# Binding a helix and a strand on BWY81_01185

How does a small protein hold a surface that is part greasy and part polar? This site on the bacterial UPF0735 ACT domain-containing protein BWY81_01185 sets a helix beside a strand, mixing leucines and isoleucines with serines, asparagines and exposed backbone. A binder must cover the hydrocarbon while leaving the polar groups with hydrogen-bond partners.

Target sequence: MLKDYLIVEKSALPDYFLKVVEARRLLESGAVQQVSNVCEQVGISRSTYYKYKDKVIEPSKLPVGRKAVLLLMLNHESGVLSKVLNRLSGFGVNILTITQSLPIHDRASVTISMDISELNDSLEALLTSLEEAPGVEMLKLVAVE

Starting minibinder: GPSDYFEFGSPEFREAFRKMMAEYGDASDEKLFQAFKKMMAQFVDGLSDKVLRQLLRNARRDFA

In silico complex, binder last:
Amino acid sequence: MLKDYLIVEKSALPDYFLKVVEARRLLESGAVQQVSNVCEQVGISRSTYYKYKDKVIEPSKLPVGRKAVLLLMLNHESGVLSKVLNRLSGFGVNILTITQSLPIHDRASVTISMDISELNDSLEALLTSLEEAPGVEMLKLVAVE
Amino acid sequence: GPSDYFEFGSPEFREAFRKMMAEYGDASDEKLFQAFKKMMAQFVDGLSDKVLRQLLRNARRDFA
């Protein structure tokens, strides 16, 4: 999704991009209700507005990803880590990093960072599901951003 | 079987990923995915295809 975009300083852009953004703001706020009127006000054509209105994204309108960090203590058994990761994916989590310590006494510490912006249930439901998963001995939500 | 230790983005992971991309980077999306799935088996077994596709996408963004 964002891989199709560049981040460009406003001063490097043709002025009509800035005017498209201004026109869109006025329409969205209700300050101006007709596209023809807003385009005349900001100084662009209607064709320019429609061409670019969905192509230029303001930083405040970017989808803000929410990040979470989990610390888990897992039984050192085949398949436990993969079951945890599969369950995370089932909740719509995007797994970003995985770090597993060397096992000590049949247990390993695992830290997982993840993007939860598209989480399909509550974070509480996710954490409860993981705590109930076989081989998960401890689970802590270390951070949410 | 798979290693008892796994870190997404470790030097070992990145080297394996680089080698796979050198051979399959220009292949069809499905052939690339099957190559990645085979590569991942040396690190972690039992991952669903959904998780594997997610990790492949993230590895291509971050390590390629």

All structures and outcomes here are computed, and none has been tested experimentally. Each variant is made from the best design so far and compared with it. Residues numbered up to 64 are the binder's, and all higher numbers refer to the target.

## F8M+L47N

Q: Binder loop residue F8 packs against target I98 and pairs with its backbone, while L47, also in a loop, rests on S82 and L85. Is my colleague right that F8M+L47N is predicted to bind more poorly?

A: Yes, far more poorly, with no dependable pose. Losing an aromatic ring and making the leucine site polar could each weaken packing.

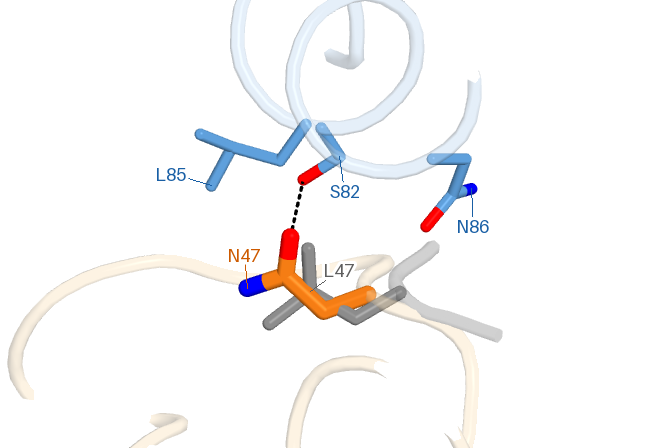
L47N near target S82, L85 and N86, with the old side chain gray, the new one orange and target residues blue. Throughout, dashed lines are the polar contacts of just the one model drawn; a bond that most other predictions lack is treated as absent in the text.

## L47K+L55V

Q: L47 covers S82 and L85, and L55, in the binder's third helix, grazes I95. How does L47K+L55V alter the modelled interaction?

A: It is greatly diminished, and the binder's placement becomes uncertain. A charge beside L85 may be costly, or valine may suit the helix poorly.

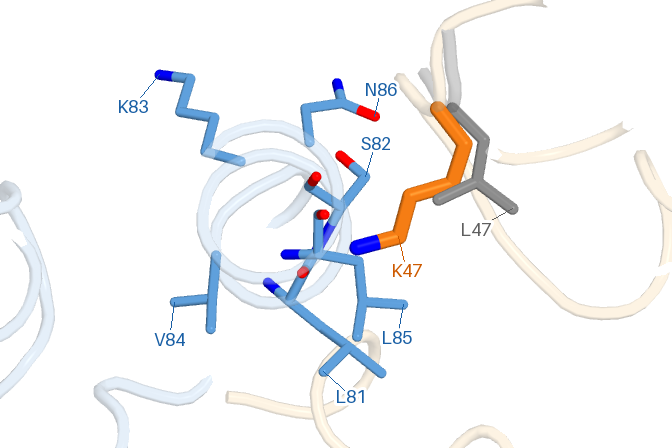
L47K, laid onto the earlier design's pose, near target S82, L85 and N86.

## Y5L+L47F

Q: Loop residue Y5 lies against Q100 and L102, and L47 against the target helix. Is the target expected to be bound less tightly after Y5L+L47F?

A: Yes, much less tightly, and no reliable complex emerges. Hydrophobic replacements are evidently not enough, which suggests that shape matters at one or both positions.

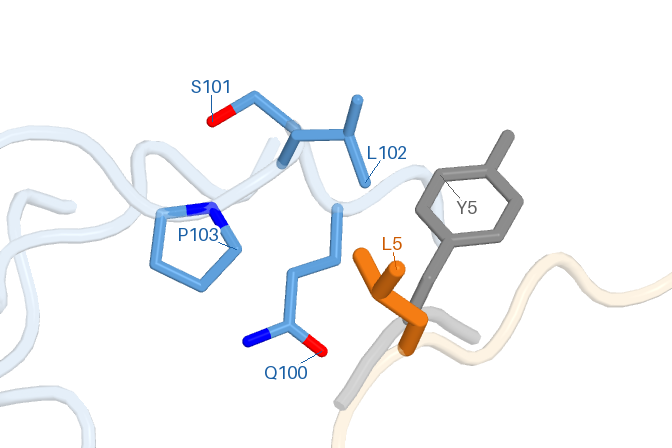
Y5L beside target Q100, S101, L102 and P103.

## Q54N

Q: Q54, in the third helix, hydrogen-bonds to the backbone of V93 and I95 and touches N94. After Q54N, how well is the binder predicted to bind?

A: Better than before, so Q54N is carried forward. N54 gives up V93 but keeps the I95 backbone bond, hydrogen-bonds to N94 and packs against N94 and I95. Binder F6 also gains a hydrogen bond from its backbone to Q100. The shorter amide probably fits the gap to the strand more closely.

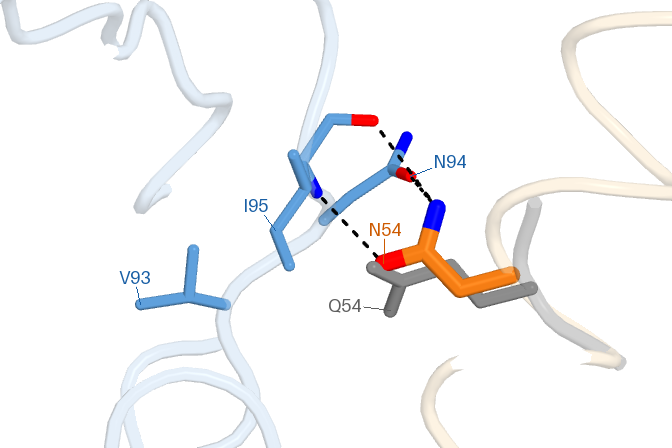
Q54N beside target V93, N94 and I95.

## L55V+N58D

Q: L55 now packs against I95, and N58, a helical turn away, hydrogen-bonds to N94 and the I95 backbone. My colleague expects weaker modelled binding from L55V+N58D. Do you agree?

A: Yes, it is far weaker, with no trustworthy pose. Aspartate lacks asparagine's side-chain hydrogen-bond donor and valine has less reach than leucine, so either could be responsible.

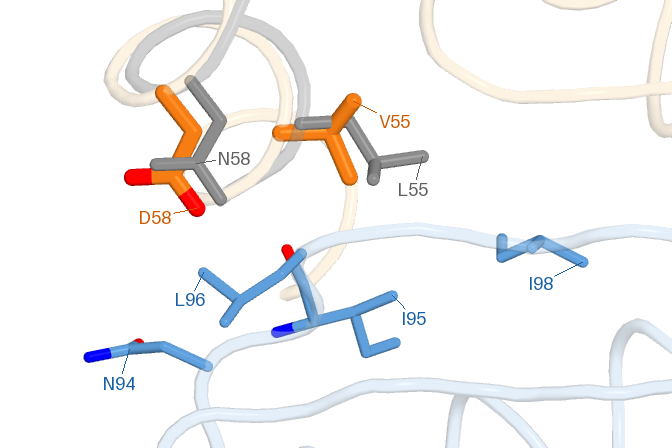
N58D and L55V near target N94, I95, L96 and I98.

## D4K+L47Y

Q: Loop residue D4 touches S78, and L47 sits on S82 and L85. What does D4K+L47Y do to the predicted interaction?

A: It weakens sharply, leaving the pose unresolved. Tyrosine may be too bulky for the leucine site, though the charge reversal could also contribute.

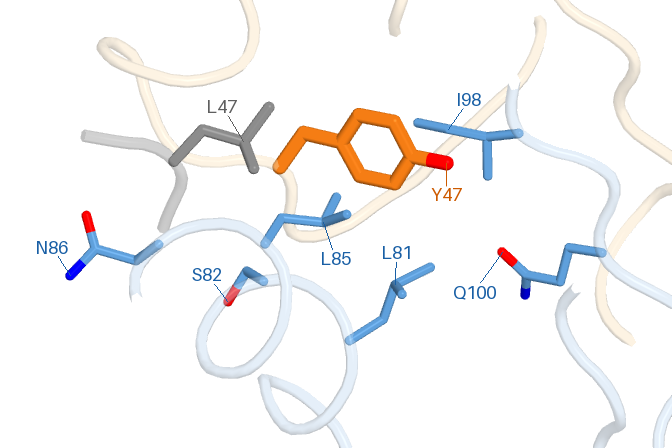
L47Y among target L81, S82, L85, N86, I98 and Q100.

## N58I

Q: The N58 amide bonds to N94 and the I95 backbone. Will the modelled grip be looser after N58I?

A: Yes, it is looser. I58 packs on I95 and L96 but cannot replace those hydrogen bonds. Binder Y5 and R61 gain bonds to Q100 and the L96 backbone respectively, while Y5 leaves L102, F6 leaves I98 and F8 loses its backbone pairing. The amide probably helps hold the whole binder in register.

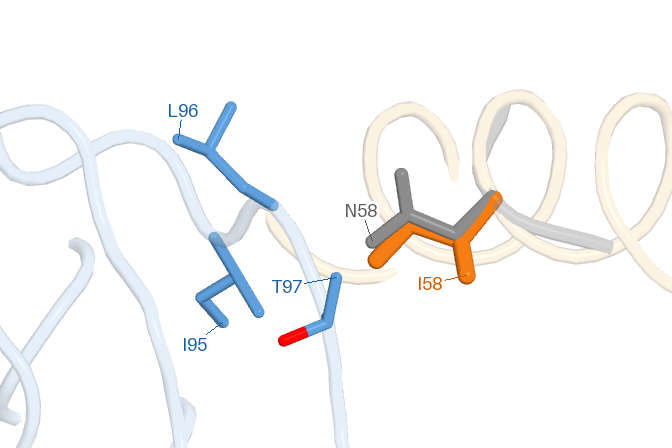
N58I near target I95, L96 and T97, with the old binder laid onto the new pose.

## L55P

Q: L55 rests on I95 from within the third helix. How well should the binder bind after L55P, according to the prediction?

A: Far less well, and it finds no convincing position. Proline lacks a backbone NH and probably distorts the helix that presents N54 and N58.

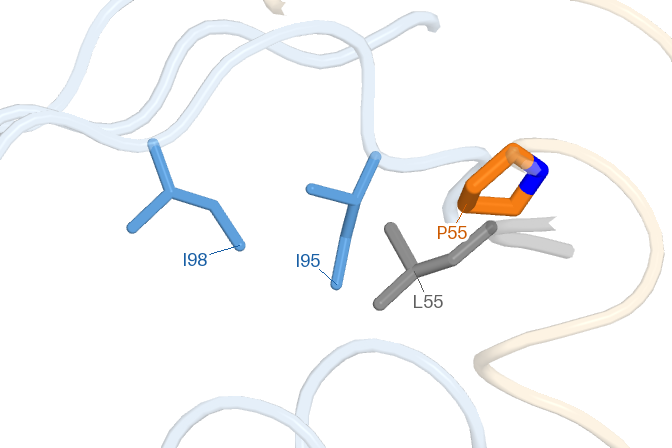
L55P near target I95 and I98.

## E7L

Q: Loop residue E7 lies against T99, between F6 and F8. Does E7L lower predicted binding, as my colleague thinks?

A: Yes, greatly. L7 packs on I98 instead, F8 loses both its packing and its backbone pairing there, and F6 loses its bond to Q100. Leucine seems to pull this segment out of alignment with the target strand.

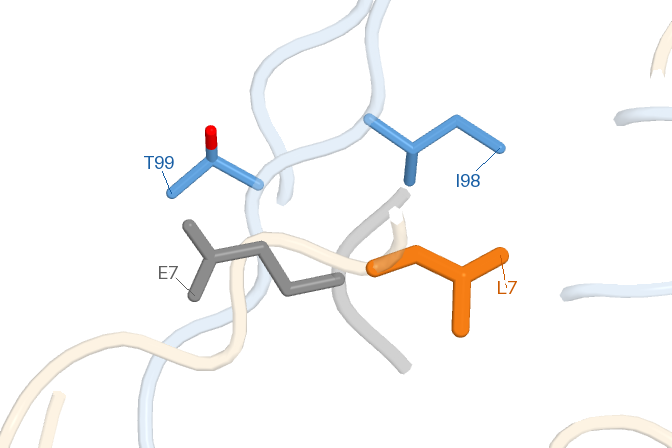
E7L beside target I98 and T99.

## K50Q+V51I

Q: In the third helix, K50 touches S89 and bonds to its backbone, while V51 packs on L85 and N86. How does K50Q+V51I change the computed interaction?

A: It is greatly diminished. Q50 keeps the lysine's contacts and adds a bond to the S89 side chain, while I51 shifts to S89 and I95. Binder D4 meets H76, and F6 trades its bond to the Q100 side chain for backbone pairing. Leaving L85 may matter, but the contacts do not clearly explain so large a drop.

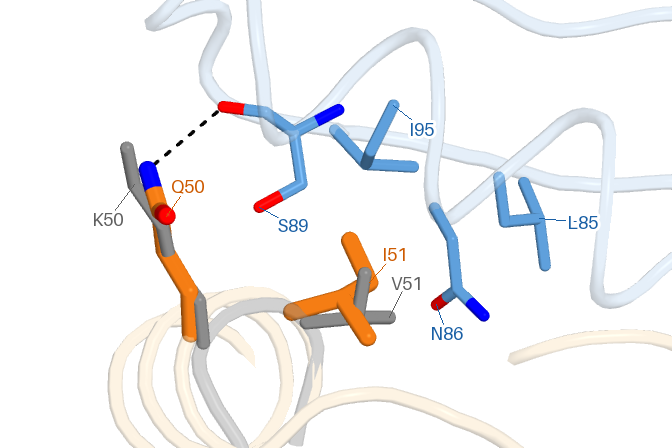
V51I and K50Q near target L85, N86, S89 and I95.

## E7M+V44E

Q: E7 packs on T99, and loop residue V44 only brushes S82. Is the target predicted to be held less tightly after E7M+V44E?

A: Yes, far less tightly. E44 packs on L81 and S82 and bonds to the S82 backbone, but M7 merely skims I98 and Q100, and F6 loses its Q100 bond. Losing T99 or placing a charge beside L81 could explain the result.

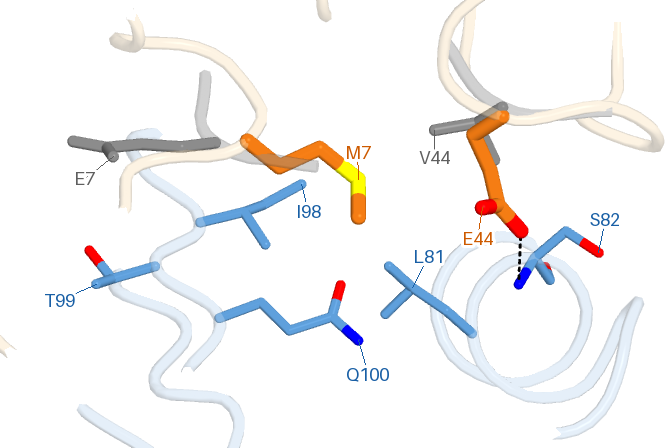
V44E and E7M near target L81, S82, I98, T99 and Q100.

## F8R+L55F

Q: F8 packs and pairs with I98, and L55 contacts I95. What binding is expected after F8R+L55F?

A: Much weaker binding, without a credible pose. Arginine brings charge to a hydrophobic contact, and phenylalanine may crowd the interface. Their effects cannot be separated.

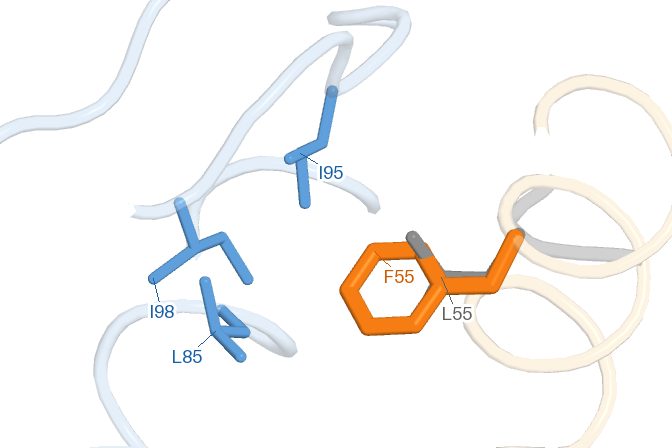
L55F near target L85, I95 and I98.

## V44P

Q: V44 makes only glancing contact with S82. My colleague suspects that V44P binds more poorly in the model. Is that so?

A: Yes, it does. P44 just grazes L81 and S82, so the contacts explain little. Proline may restrict the loop leading to L47.

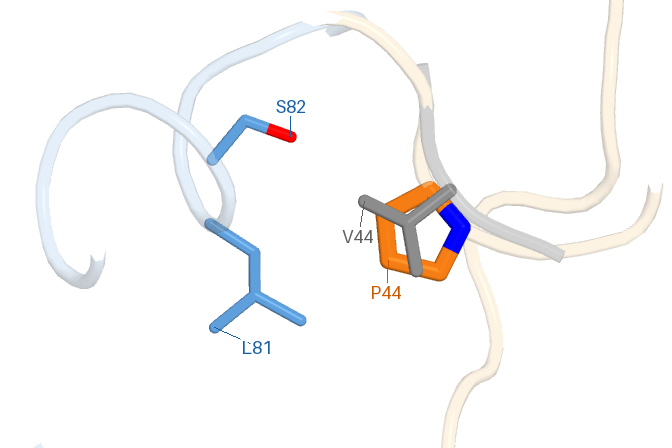
V44P beside target L81 and S82.

## L55G+N58L

Q: L55 packs on I95, while N58 bonds to N94 and the I95 backbone. How does L55G+N58L affect the predicted interaction?

A: It falls steeply, and no pose is well supported. Glycine removes packing and tends to loosen helices, while leucine cannot make the amide's bonds. Both may contribute.

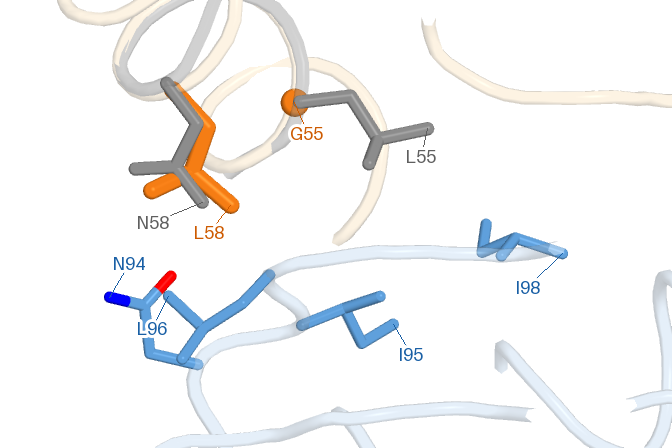
N58L and L55G, laid onto the earlier design's pose, near target N94, I95, L96 and I98.

## E7V+V44L

Q: E7 contacts T99, and V44 scarcely reaches S82. Will the modelled binding be less tight after E7V+V44L?

A: No, it is tighter, and both substitutions are carried forward. V7 stays on T99, L44 packs against L81, and F6 gains backbone pairing with Q100. Valine favors an extended backbone and may preserve the alignment that leucine and methionine did not. L44 offers L81 an uncharged partner, but neither substitution can be credited alone.

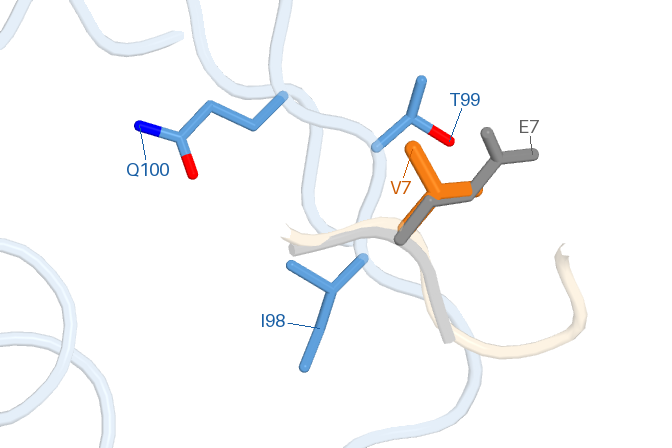
E7V beside target I98, T99 and Q100.

## S48N+D62R

Q: Loop residue S48 bonds to N86 through both backbone and side chain, while D62, in the third helix, has no lasting target contact. After S48N+D62R, how strong is the predicted binding?

A: Stronger than before, and both are kept. N48 retains the backbone bond, packs on N86 and hydrogen-bonds to S89, while R62 reaches the L96 backbone. Binder L55 now packs on I98, and V51 leaves N86. The longer side chains probably reach additional polar partners, though their shares of the gain are unknown.

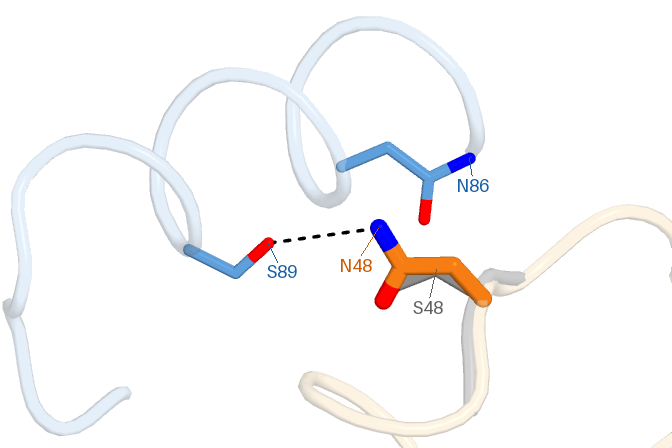
S48N beside target N86 and S89.

## L47P

Q: L47 still lies on S82 and L85. Is my colleague correct to predict poorer binding for L47P?

A: Yes. P47 loses L85 and only brushes S82 and N86. Binder D45 gains a bond to S78 and V51 returns to N86, but N48 loses S89 and L55 loses I98. Leucine's size and shape seem to seat this loop on the target helix.

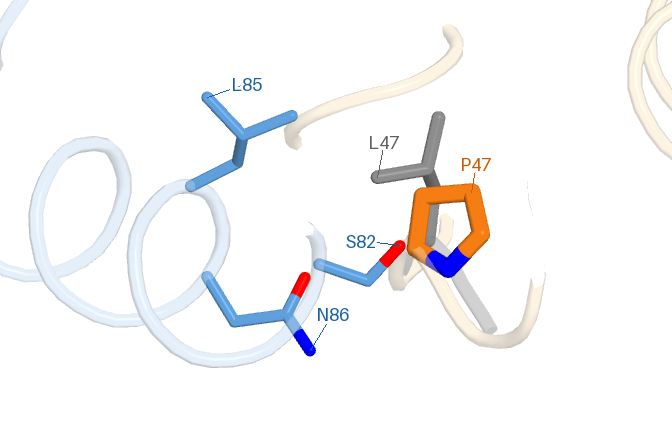
L47P near target S82, L85 and N86.

## F6R+N48E

Q: F6 packs on I98 and bonds to Q100 through its backbone, while N48 engages N86 and S89. What effect does F6R+N48E have on the computed interaction?

A: It is much diminished. R6 moves to T99, displacing V7, while Y5 takes over the backbone pairing with Q100 and F8 touches L96. E48 keeps N86 but loses S89, and K50 no longer packs there either. The N-terminal segment appears to slip in register, although either substitution may contribute to the drop.

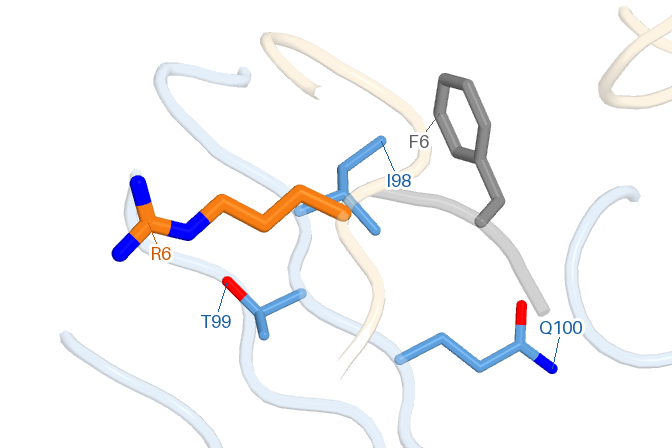
F6R near target I98, T99 and Q100, with the old binder laid onto the new pose.

## D45A+L55I

Q: Loop residue D45 bonds to S82 through its backbone, and L55 packs on I98. Is the target expected to be bound less tightly after D45A+L55I?

A: Yes, far less tightly. A45 keeps the backbone bond, but I55 hardly reaches I98 and R62 loses its bond to L96. Isoleucine's branching may shift the helix, though a role for the lost aspartate cannot be excluded.

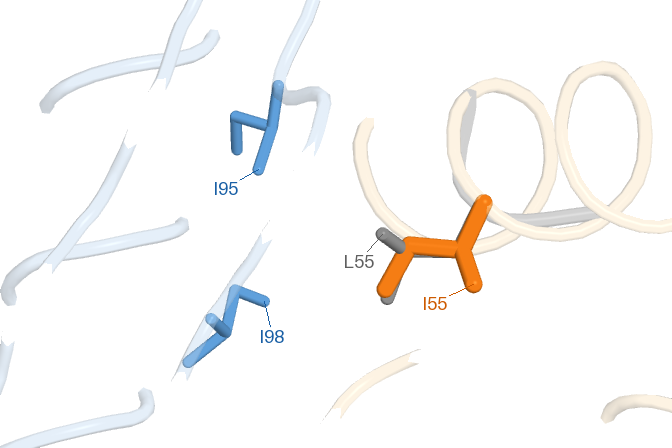
L55I near target I95 and I98.

## What this target wants from a binder

The best design overall carries E7V+V44L+S48N+Q54N+D62R. It is predicted to bind far better than the starting design, with a confidently modelled interface.

Final sequence: GPSDYFVFGSPEFREAFRKMMAEYGDASDEKLFQAFKKMMAQFLDGLNDKVLRNLLRNARRRFA

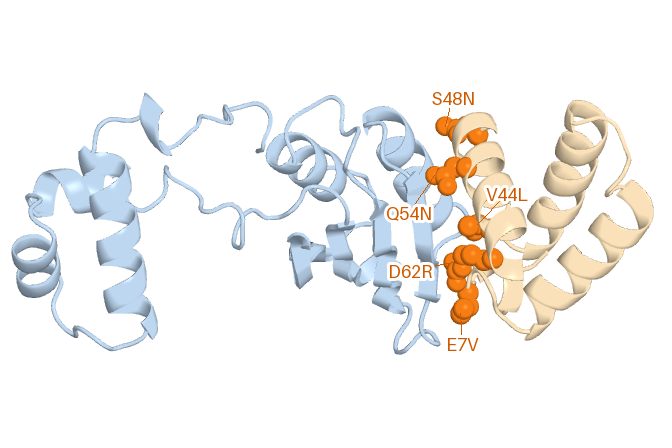
The final complex, with the target pale blue, the binder pale orange and the side chains that differ from the start as orange spheres.

Along the target strand, the predictions favor an extended binder segment in which F6 and F8 cover I98 while their backbones pair with Q100 and I98. Y5 lies over Q100 through L102, and a compact V7 rests on T99.

On the target helix, they favor aliphatic side chains: L44 against L81, and L47 and V51 against L85. The backbones of D45, G46 and N48 bond to S82 and N86, while N48 and K50 engage S89.

From the binder's third helix, they favor short amides at 54 and 58 for N94 and the I95 backbone, leucine at 55 for I98, and a long donor such as R62 for the L96 backbone. Several of these preferences rest on paired substitutions and remain tentative.

The single substitutions argue against proline at 44, 47 or 55, leucine at 7 and isoleucine at 58. Every variant that replaces L47 or L55, or an aromatic residue at 5, 6 or 8, is predicted to bind worse, though most carry a second change. Above all, the predictions favor keeping the strand pairing aligned, since new contacts often fail to compensate when it slips.